Editing an antibody Fv against Pcc1

The target is the transcription factor Pcc1 from Archaeoglobales: MLFCDGEVRIKHNFAEIISRALKPDDTQWNETTFEGDEIILRVKTPKIGSMMNAFDDYFLNLKAAFSVLKSLER

The starting Fv, numbered sequentially along each chain (H: heavy, L: light; target residues have no prefix): VH: QVQLVQSGGEVKKPGASVKVSCKASGYTFTDSFISWVRQAPGQGLEWMGWIDPEFDFVNYEQKFQGRVTMTTDTSTGTAYMELRSLTSDDTAVYYCARSNLLDEDGRLLLAMDVWGQGTTVTVSS VL: DIQLTQSPDSLAVSLGERATINCKSSQSLSSSDNDANPLAWYQQKPGQPPKLLIYWASTRASGVPDRFSGSGSGTDFTLTISSLQAEDVAVYYCQQASLFFSTFGGGTKVDIK

Here is the predicted structure of the unmutated complex.
Amino acid sequence: MLFCDGEVRIKHNFAEIISRALKPDDTQWNETTFEGDEIILRVKTPKIGSMMNAFDDYFLNLKAAFSVLKSLER
Amino acid sequence: QVQLVQSGGEVKKPGASVKVSCKASGYTFTDSFISWVRQAPGQGLEWMGWIDPEFDFVNYEQKFQGRVTMTTDTSTGTAYMELRSLTSDDTAVYYCARSNLLDEDGRLLLAMDVWGQGTTVTVSS
Amino acid sequence: DIQLTQSPDSLAVSLGERATINCKSSQSLSSSDNDANPLAWYQQKPGQPPKLLIYWASTRASGVPDRFSGSGSGTDFTLTISSLQAEDVAVYYCQQASLFFSTFGGGTKVDIK
Repeated sequence: MLFCDGEVRIKHNFAEIISRALKPDDTQWNETTFEGDEIILRVKTPKIGSMMNAFDDYFLNLKAAFSVLKSLER
Repeated sequence: QVQLVQSGGEVKKPGASVKVSCKASGYTFTDSFISWVRQAPGQGLEWMGWIDPEFDFVNYEQKFQGRVTMTTDTSTGTAYMELRSLTSDDTAVYYCARSNLLDEDGRLLLAMDVWGQGTTVTVSS
Repeated sequence: DIQLTQSPDSLAVSLGERATINCKSSQSLSSSDNDANPLAWYQQKPGQPPKLLIYWASTRASGVPDRFSGSGSGTDFTLTISSLQAEDVAVYYCQQASLFFSTFGGGTKVDIK
């Protein structure tokens, strides 16, 4: 069975907090972790187009999560 | 008039660092990303990465990971790109570009619709 | 890792004639989940920064003349200048403009014959 494996790193000062907020949204074929100030998304899919869509969806969820965190700090 | 004005050209020796500034005006700085693209003499365009000033998210092209730092100062509307450990292969014109994040049916695209004038960095031994 | 190959490397076209530039992606930019193609075209004149012409493969950017059009999907994309003008002498670049894995084609130089 042939899969595409991809990794995207996004630098942010609150990488750990944001990564933990996104953990519940992980699926059987994607994983959110962190290293220092980097949020790391790893995705394994059958096709590269699906991998690219997964990264885009992840980023939209990332921005939504951070927007919620910023509103709570008021 | 949306405008990006970059700092002046620089001559550097191998092993040094360079920090290029990009002053934005004519729009709300945090509404758009800033992308950095370089072009070696007589060569094509090479994407380096982007920064989202709204949330301070940064993504670098893998070949520059560990050597590049992109930052912004939202109080002045200025973006910065620092490239470290320079070699002669880093001689290029460096551009900043305002990048609009566009969504079509869940797919994302960054459109670089306004570009700075470019900053020539020359690395010579 | 997506590579973009532009062809030809250069072309000469008579004023008022059609110029056609091709961009081929090593992998499809669209998928069964999404028909969108994150492909952009830029024009760069000597000594100037690039200028955005087309995004989403076929959408013309604001202020770009109607003689510029983009087409194609998946792996094969085309920029067409329907009636070449003197000010269109430039190098043209395609870009895979997705958020995380952006890359540029090698460029196509367009001259007047």

All structures and binding effects here are predicted by computation, not measured.

Q: What does H:Phe57Tyr + H:Leu108Arg + L:Leu99Asn + L:Phe100Tyr do? These residues, in CDR-H2, CDR-H3 and CDR-L3, all pack against Phe59 on a target helix, and both phenylalanines also reach Ile10.

A: The modelled interface deteriorates sharply, and no reliable pose emerges. Every edit adds polarity around a hydrophobic patch, which is probably costly, though their effects cannot be separated. The starting design remains the current lead.

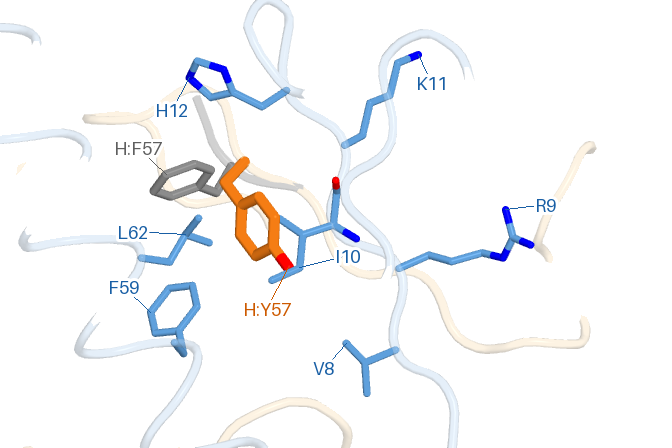
H:Phe57Tyr overlaid on the earlier pose near Ile10, His12, Phe59 and Leu62, with the old side chain gray, the new one orange and target residues blue. Only one of the repeated predictions is pictured each time, with dashes for its possible hydrogen bonds; the description keeps to bonds found in a majority of the models.

Q: What about H:Val58Ile, in CDR-H2, where valine forms a backbone-to-backbone hydrogen bond with the strand residue Lys11?

A: Predicted binding is improved, and this mutant becomes the current lead. Isoleucine keeps the bond and also packs against Lys11, its extra carbon probably reaching the lysine's aliphatic stem.

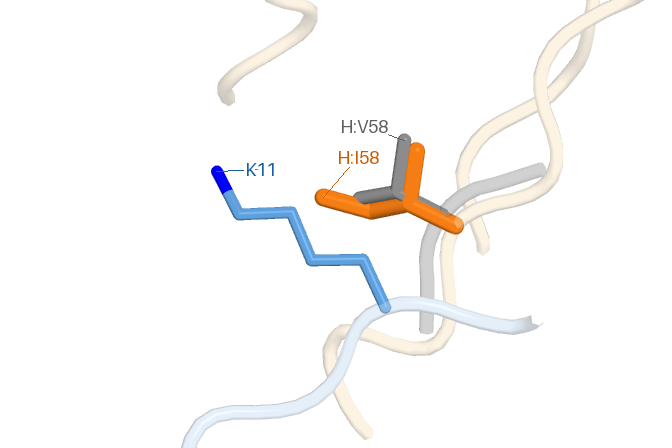
H:Val58Ile beside Lys11.

Q: Does L:Asn34Gln matter? This CDR-L1 asparagine only grazes Asn53.

A: Predicted binding is essentially unchanged, and the edit is dropped. Glutamine makes no lasting contact. L:Asp35 gains a hydrogen bond to Asn53, perhaps offsetting lost contacts between H:Gln65 and Glu38 and between H:Arg107 and Met52.

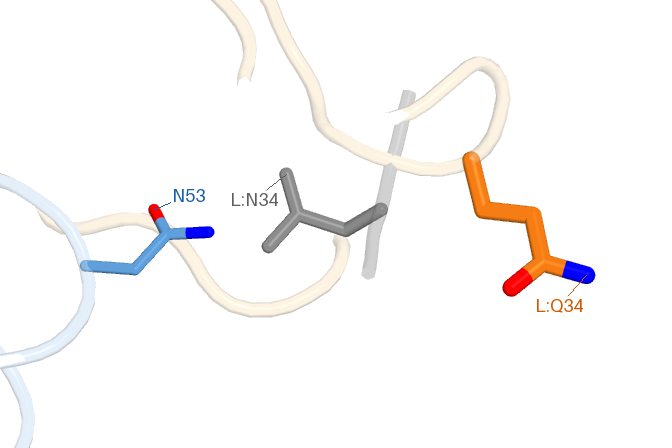
L:Asn34Gln near Asn53.

Q: How does H:Leu101Met + H:Asp103Val fare in CDR-H3? The leucine brushes Phe59 and Lys63, and the aspartate brushes Leu60.

A: The modelled interface improves, and both edits join the current lead. Methionine packs against Phe59 and Lys63, while valine stays peripheral. H:Glu54 gains salt bridges to Lys63 and Lys70, though H:Phe57 and H:Arg107 lose some packing. Methionine's flexible reach may help, but neither edit is tested alone.

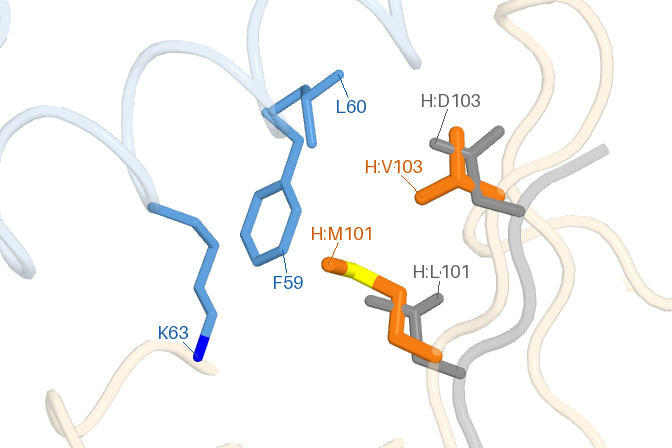
H:Leu101Met + H:Asp103Val with Phe59, Leu60 and Lys63.

Q: What follows from L:Ser30Tyr + L:Ser31Gly in CDR-L1? L:Ser30 skims Gly49, while L:Ser31 packs against it and hydrogen-bonds to Asn53.

A: The mutant is about level by the score and is set aside. Both new residues touch the target only lightly, suggesting that the serine's contacts are dispensable.

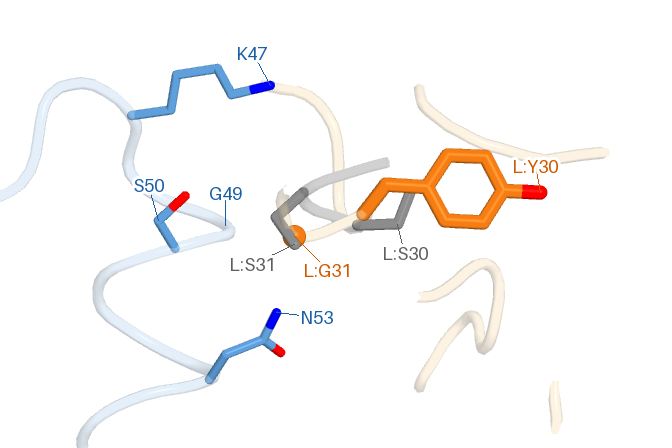
L:Ser30Tyr + L:Ser31Gly near Lys47, Gly49, Ser50 and Asn53.

Q: And H:Leu108Phe? This CDR-H3 leucine hydrogen-bonds to Asp56 through its backbone and packs against Asp56, Phe59 and Leu60.

A: Predicted binding is reduced, so the leucine stays. Phenylalanine keeps the other contacts but loses Phe59. H:Glu54 loses its salt bridges, while H:Phe57 regains Ile18 and Lys63. The bulkier ring may shift how the loops sit.

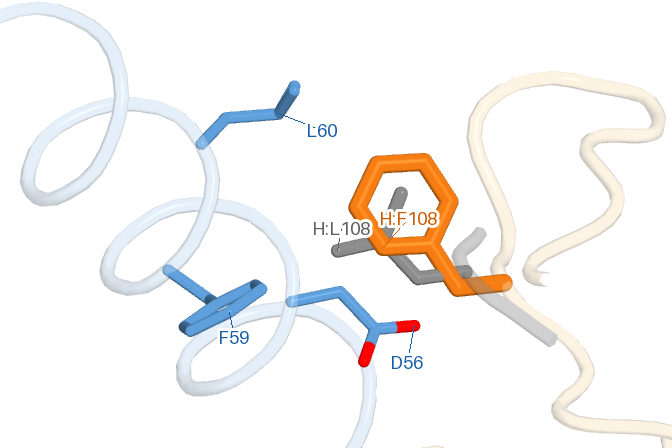
H:Leu108Phe with Asp56, Phe59 and Leu60.

Q: What happens with H:Asp56Gly, at a CDR-H2 position in light contact with Lys11 and His12?

A: Predicted binding is about the same, and the current lead stands. Glycine makes equally faint contact, so the aspartate seems to offer little here.

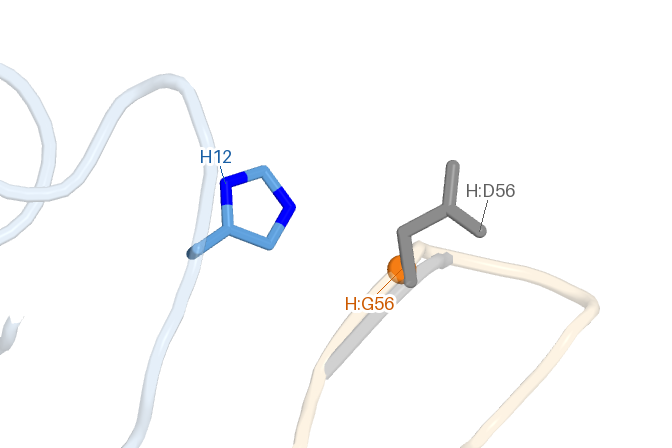
H:Asp56Gly near His12.

Q: How does H:Glu54Asp + L:Ser30Leu + L:Leu99Phe + L:Phe101Leu compare? H:Glu54 forms salt bridges with Lys63 and Lys70, and L:Ser30 skims Gly49. In CDR-L3, L:Leu99 rests on Phe59, and L:Phe101 on Val8 and Phe55.

A: It is far inferior by the score and is discarded. The shorter aspartate loses the bridges, and L:Leu101 no longer reaches Val8, while L:Phe99 and L:Leu30 add no new partners. H:Arg107 and L:Ser31 also lose their hydrogen bonds to Asn53. Lost reach is a plausible cause, but no edit is isolated.

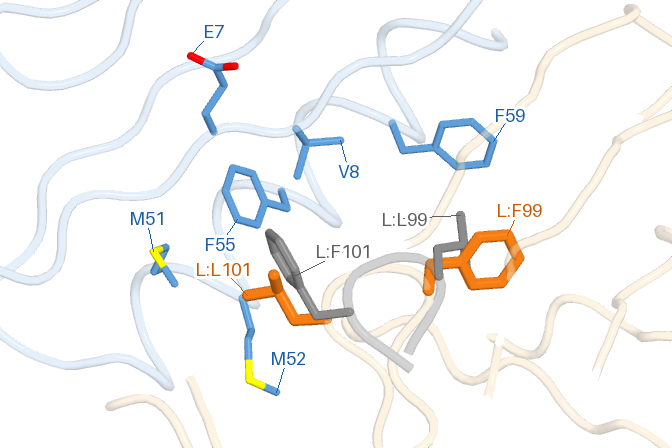
L:Leu99Phe + L:Phe101Leu near Val8, Met52, Phe55 and Phe59.

Q: What is the effect of L:Phe100Glu? This CDR-L3 ring lies against Val8, Ile10, Phe55 and Phe59.

A: Predicted binding is greatly reduced, with no dependable pose, and the edit is rejected. Glutamate would replace aromatic packing with a charge among hydrophobic residues, near the like-charged Asp56, which likely explains the drop.

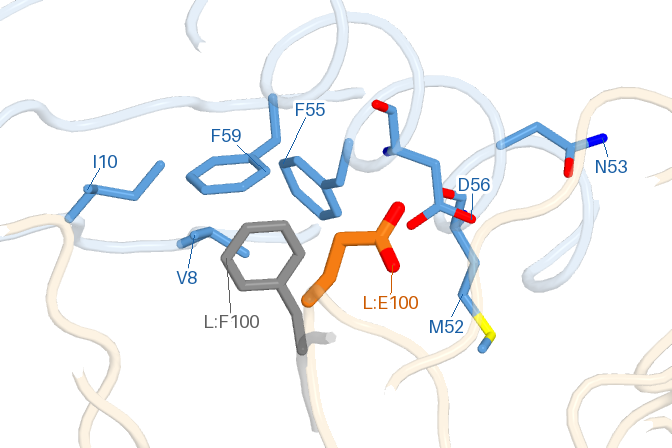
L:Phe100Glu overlaid on the earlier pose near Val8, Ile10, Phe55, Asp56 and Phe59.

Q: What does H:Phe55His + H:Leu108Phe bring? H:Phe55, in CDR-H2, bonds to His12 through its backbone and packs against Lys63, Phe66, Ser67 and Lys70. H:Leu108 lies on Asp56, Phe59 and Leu60.

A: The modelled interface deteriorates, and neither edit is kept. Histidine loses Ser67 and Lys70, H:Phe108 again misses Phe59, and the salt bridges from H:Asp52 and H:Glu54 disappear. Since H:Leu108Phe is unfavorable alone, the histidine need not be responsible.

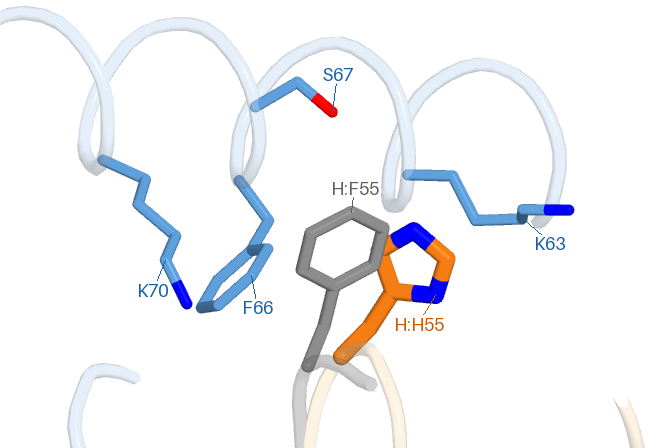
H:Phe55His with Lys63, Phe66, Ser67 and Lys70.

Q: What about H:Phe55His + H:Asp56Gly + H:Val103Arg + L:Ser31Gly? H:Phe55 lies along the helix from Lys63 to Lys70, H:Asp56 grazes Lys11 and His12, H:Val103 grazes Leu60, and L:Ser31 contacts Gly49 and Asn53.

A: This mutant is superior by the score and becomes the current lead. Histidine keeps the His12 bond, packs against Lys63 and Phe66, and now hydrogen-bonds to Lys63. The other new residues make only faint contact. H:Phe57 regains Ile18 and Lys63, while H:Glu54 loses Lys70. The neighboring glycine may let histidine settle into its new bond, though the gain belongs to the whole set.

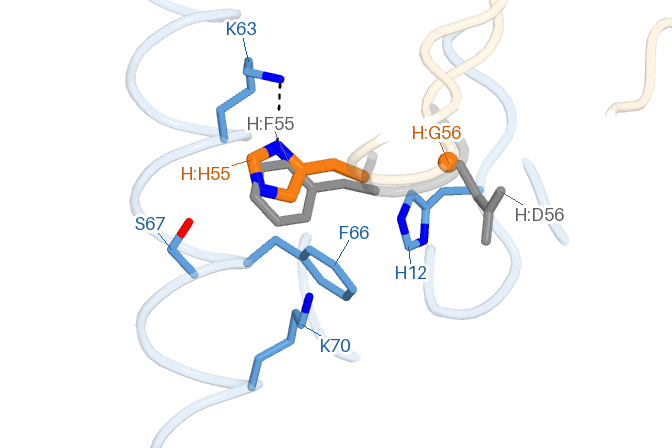
H:Phe55His + H:Asp56Gly near His12, Lys63, Phe66, Ser67 and Lys70.

Q: Does the reversal H:Gly56Asp make a difference, with glycine only brushing Lys11 and His12?

A: Predicted binding is reduced, so glycine stays. Aspartate touches the same residues lightly, but Lys63 loses its salt bridge from H:Asp52 and its hydrogen bond from H:His55. The swap is neutral beside H:Phe55, so glycine's value appears to depend on context, perhaps as backbone freedom for the histidine.

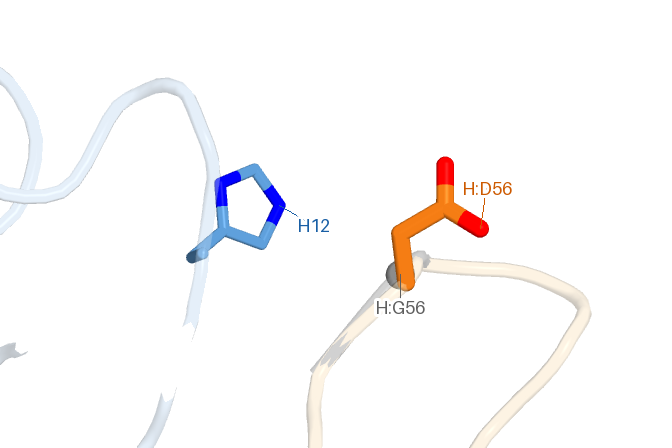
H:Gly56Asp near His12.

Q: How does H:Gly56Asp + H:Leu108Phe + L:Gly31Ser + L:Asp35Gly fare? Both glycines make marginal contacts, H:Leu108 now packs against Asp56 and Leu60, and L:Asp35 in CDR-L1 hydrogen-bonds to Asn53.

A: It is inferior by the score and is not carried forward. L:Ser31 recovers its Gly49 and Asn53 contacts, L:Gly35 loses Asn53, and H:Phe108 keeps leucine's partners. Lys63 again loses its bonds from H:Asp52 and H:His55. Each heavy-chain edit has been unfavorable alone, so they may account for the decline.

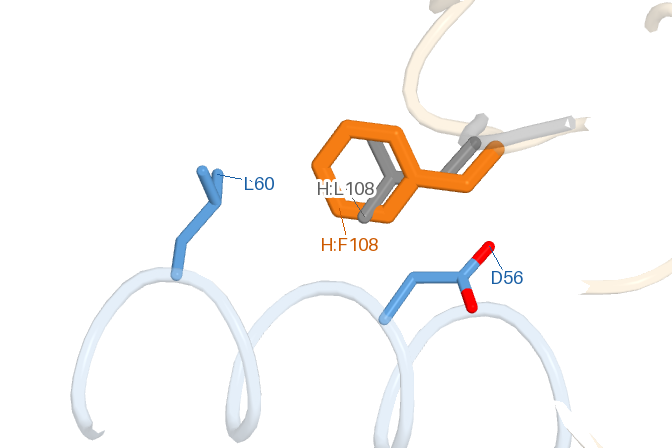
H:Leu108Phe with Asp56 and Leu60.

Q: What comes of H:Phe57Ser? This CDR-H2 ring nestles among Ile10, His12, Ile18, Phe59, Leu62, Lys63 and Phe66.

A: The modelled interface deteriorates, and phenylalanine is retained. Serine packs only against Phe66, and H:His55 loses its hydrogen bond to Lys63. H:Leu108 regains Phe59, but this apparently cannot make up for leaving a largely hydrophobic pocket unfilled.

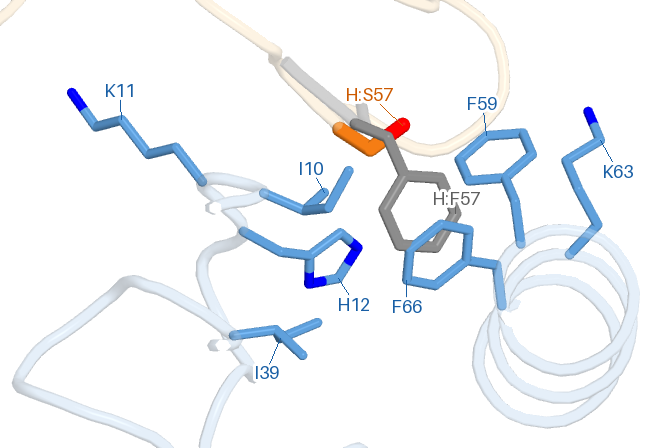
H:Phe57Ser near Ile10, His12, Phe59, Lys63 and Phe66.

Q: And H:Gly56Asp + H:Arg103Asp + H:Ala111Gly + L:Gly31Ser? The glycines lie at the interface's edges, H:Arg103 grazes Leu60, and H:Ala111 in CDR-H3 has no persistent target contact.

A: Predicted binding is greatly reduced, no trustworthy pose is found, and the current lead holds. The old contacts do not explain so large a fall, and all but H:Ala111Gly restore starting residues. That glycine might loosen CDR-H3, but it is never tested alone.

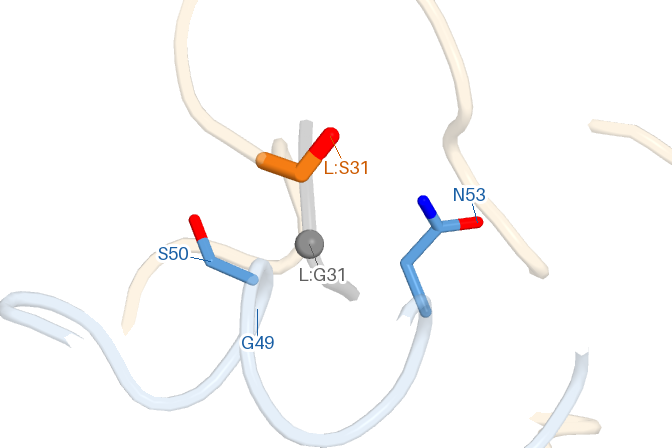
L:Gly31Ser near Gly49, Ser50 and Asn53.

Q: What results from H:Asp52Ala + H:Arg107Lys + L:Leu99Thr + L:Phe100Tyr? H:Asp52 forms a salt bridge with Lys63, while H:Arg107 forms one with Asp56 and hydrogen-bonds to Asn53. L:Leu99 and L:Phe100 cover the patch around Phe59.

A: The mutant is far inferior by the score, lacks a reliable pose and is discarded. Removing a charge partner, changing another and adding hydroxyls at the hydrophobic patch could each contribute.

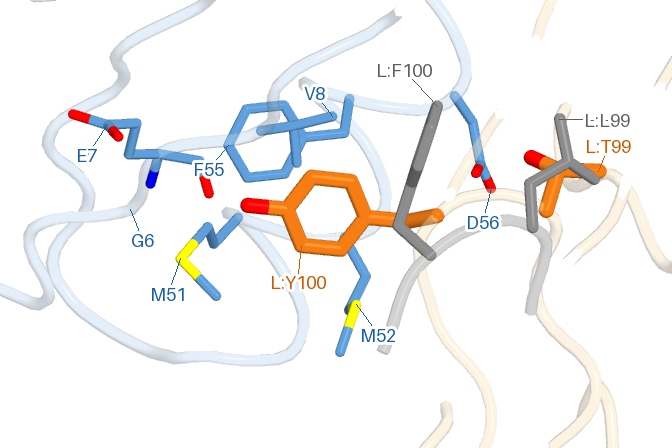
L:Leu99Thr + L:Phe100Tyr overlaid on the earlier pose near Val8, Met52, Phe55 and Asp56.

Q: Which design is best overall?

A: It is the current lead, with H:Phe55His + H:Asp56Gly + H:Val58Ile + H:Leu101Met + H:Asp103Arg + L:Ser31Gly relative to the start. Its predicted binding is greatly improved, and its interface is modelled with confidence.

The final sequence: VH: QVQLVQSGGEVKKPGASVKVSCKASGYTFTDSFISWVRQAPGQGLEWMGWIDPEHGFINYEQKFQGRVTMTTDTSTGTAYMELRSLTSDDTAVYYCARSNMLREDGRLLLAMDVWGQGTTVTVSS VL: DIQLTQSPDSLAVSLGERATINCKSSQSLSGSDNDANPLAWYQQKPGQPPKLLIYWASTRASGVPDRFSGSGSGTDFTLTISSLQAEDVAVYYCQQASLFFSTFGGGTKVDIK

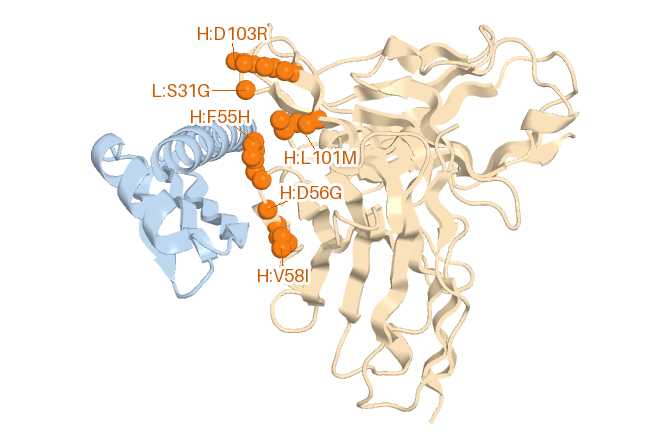
The final complex, with the target pale blue, the binder pale orange and side chains that differ from the start as orange spheres.

Q: What does Pcc1 want from a binder?

A: The predictions favor hydrophobic cover for Phe59 and the surface around it. Phenylalanines at H:57 and L:100 are central, supported by H:Phe33, H:Trp50, H:Met101, L:Leu99 and L:Phe101. Isoleucine suits H:58, adding packing to the backbone bond with Lys11, and leucine suits H:108.

Around this core, they favor polar partners: H:Asp52 and H:His55 for Lys63, with glycine at H:56 beside the histidine, and H:Arg107 for Asp56 and Asn53. CDR-L1 appears more tolerant of change.

They disfavor serine at H:57, glutamate at L:100, phenylalanine at H:108 and aspartate at H:56 next to H:His55. Adding several polar groups around Phe59 at once also fares poorly in the models.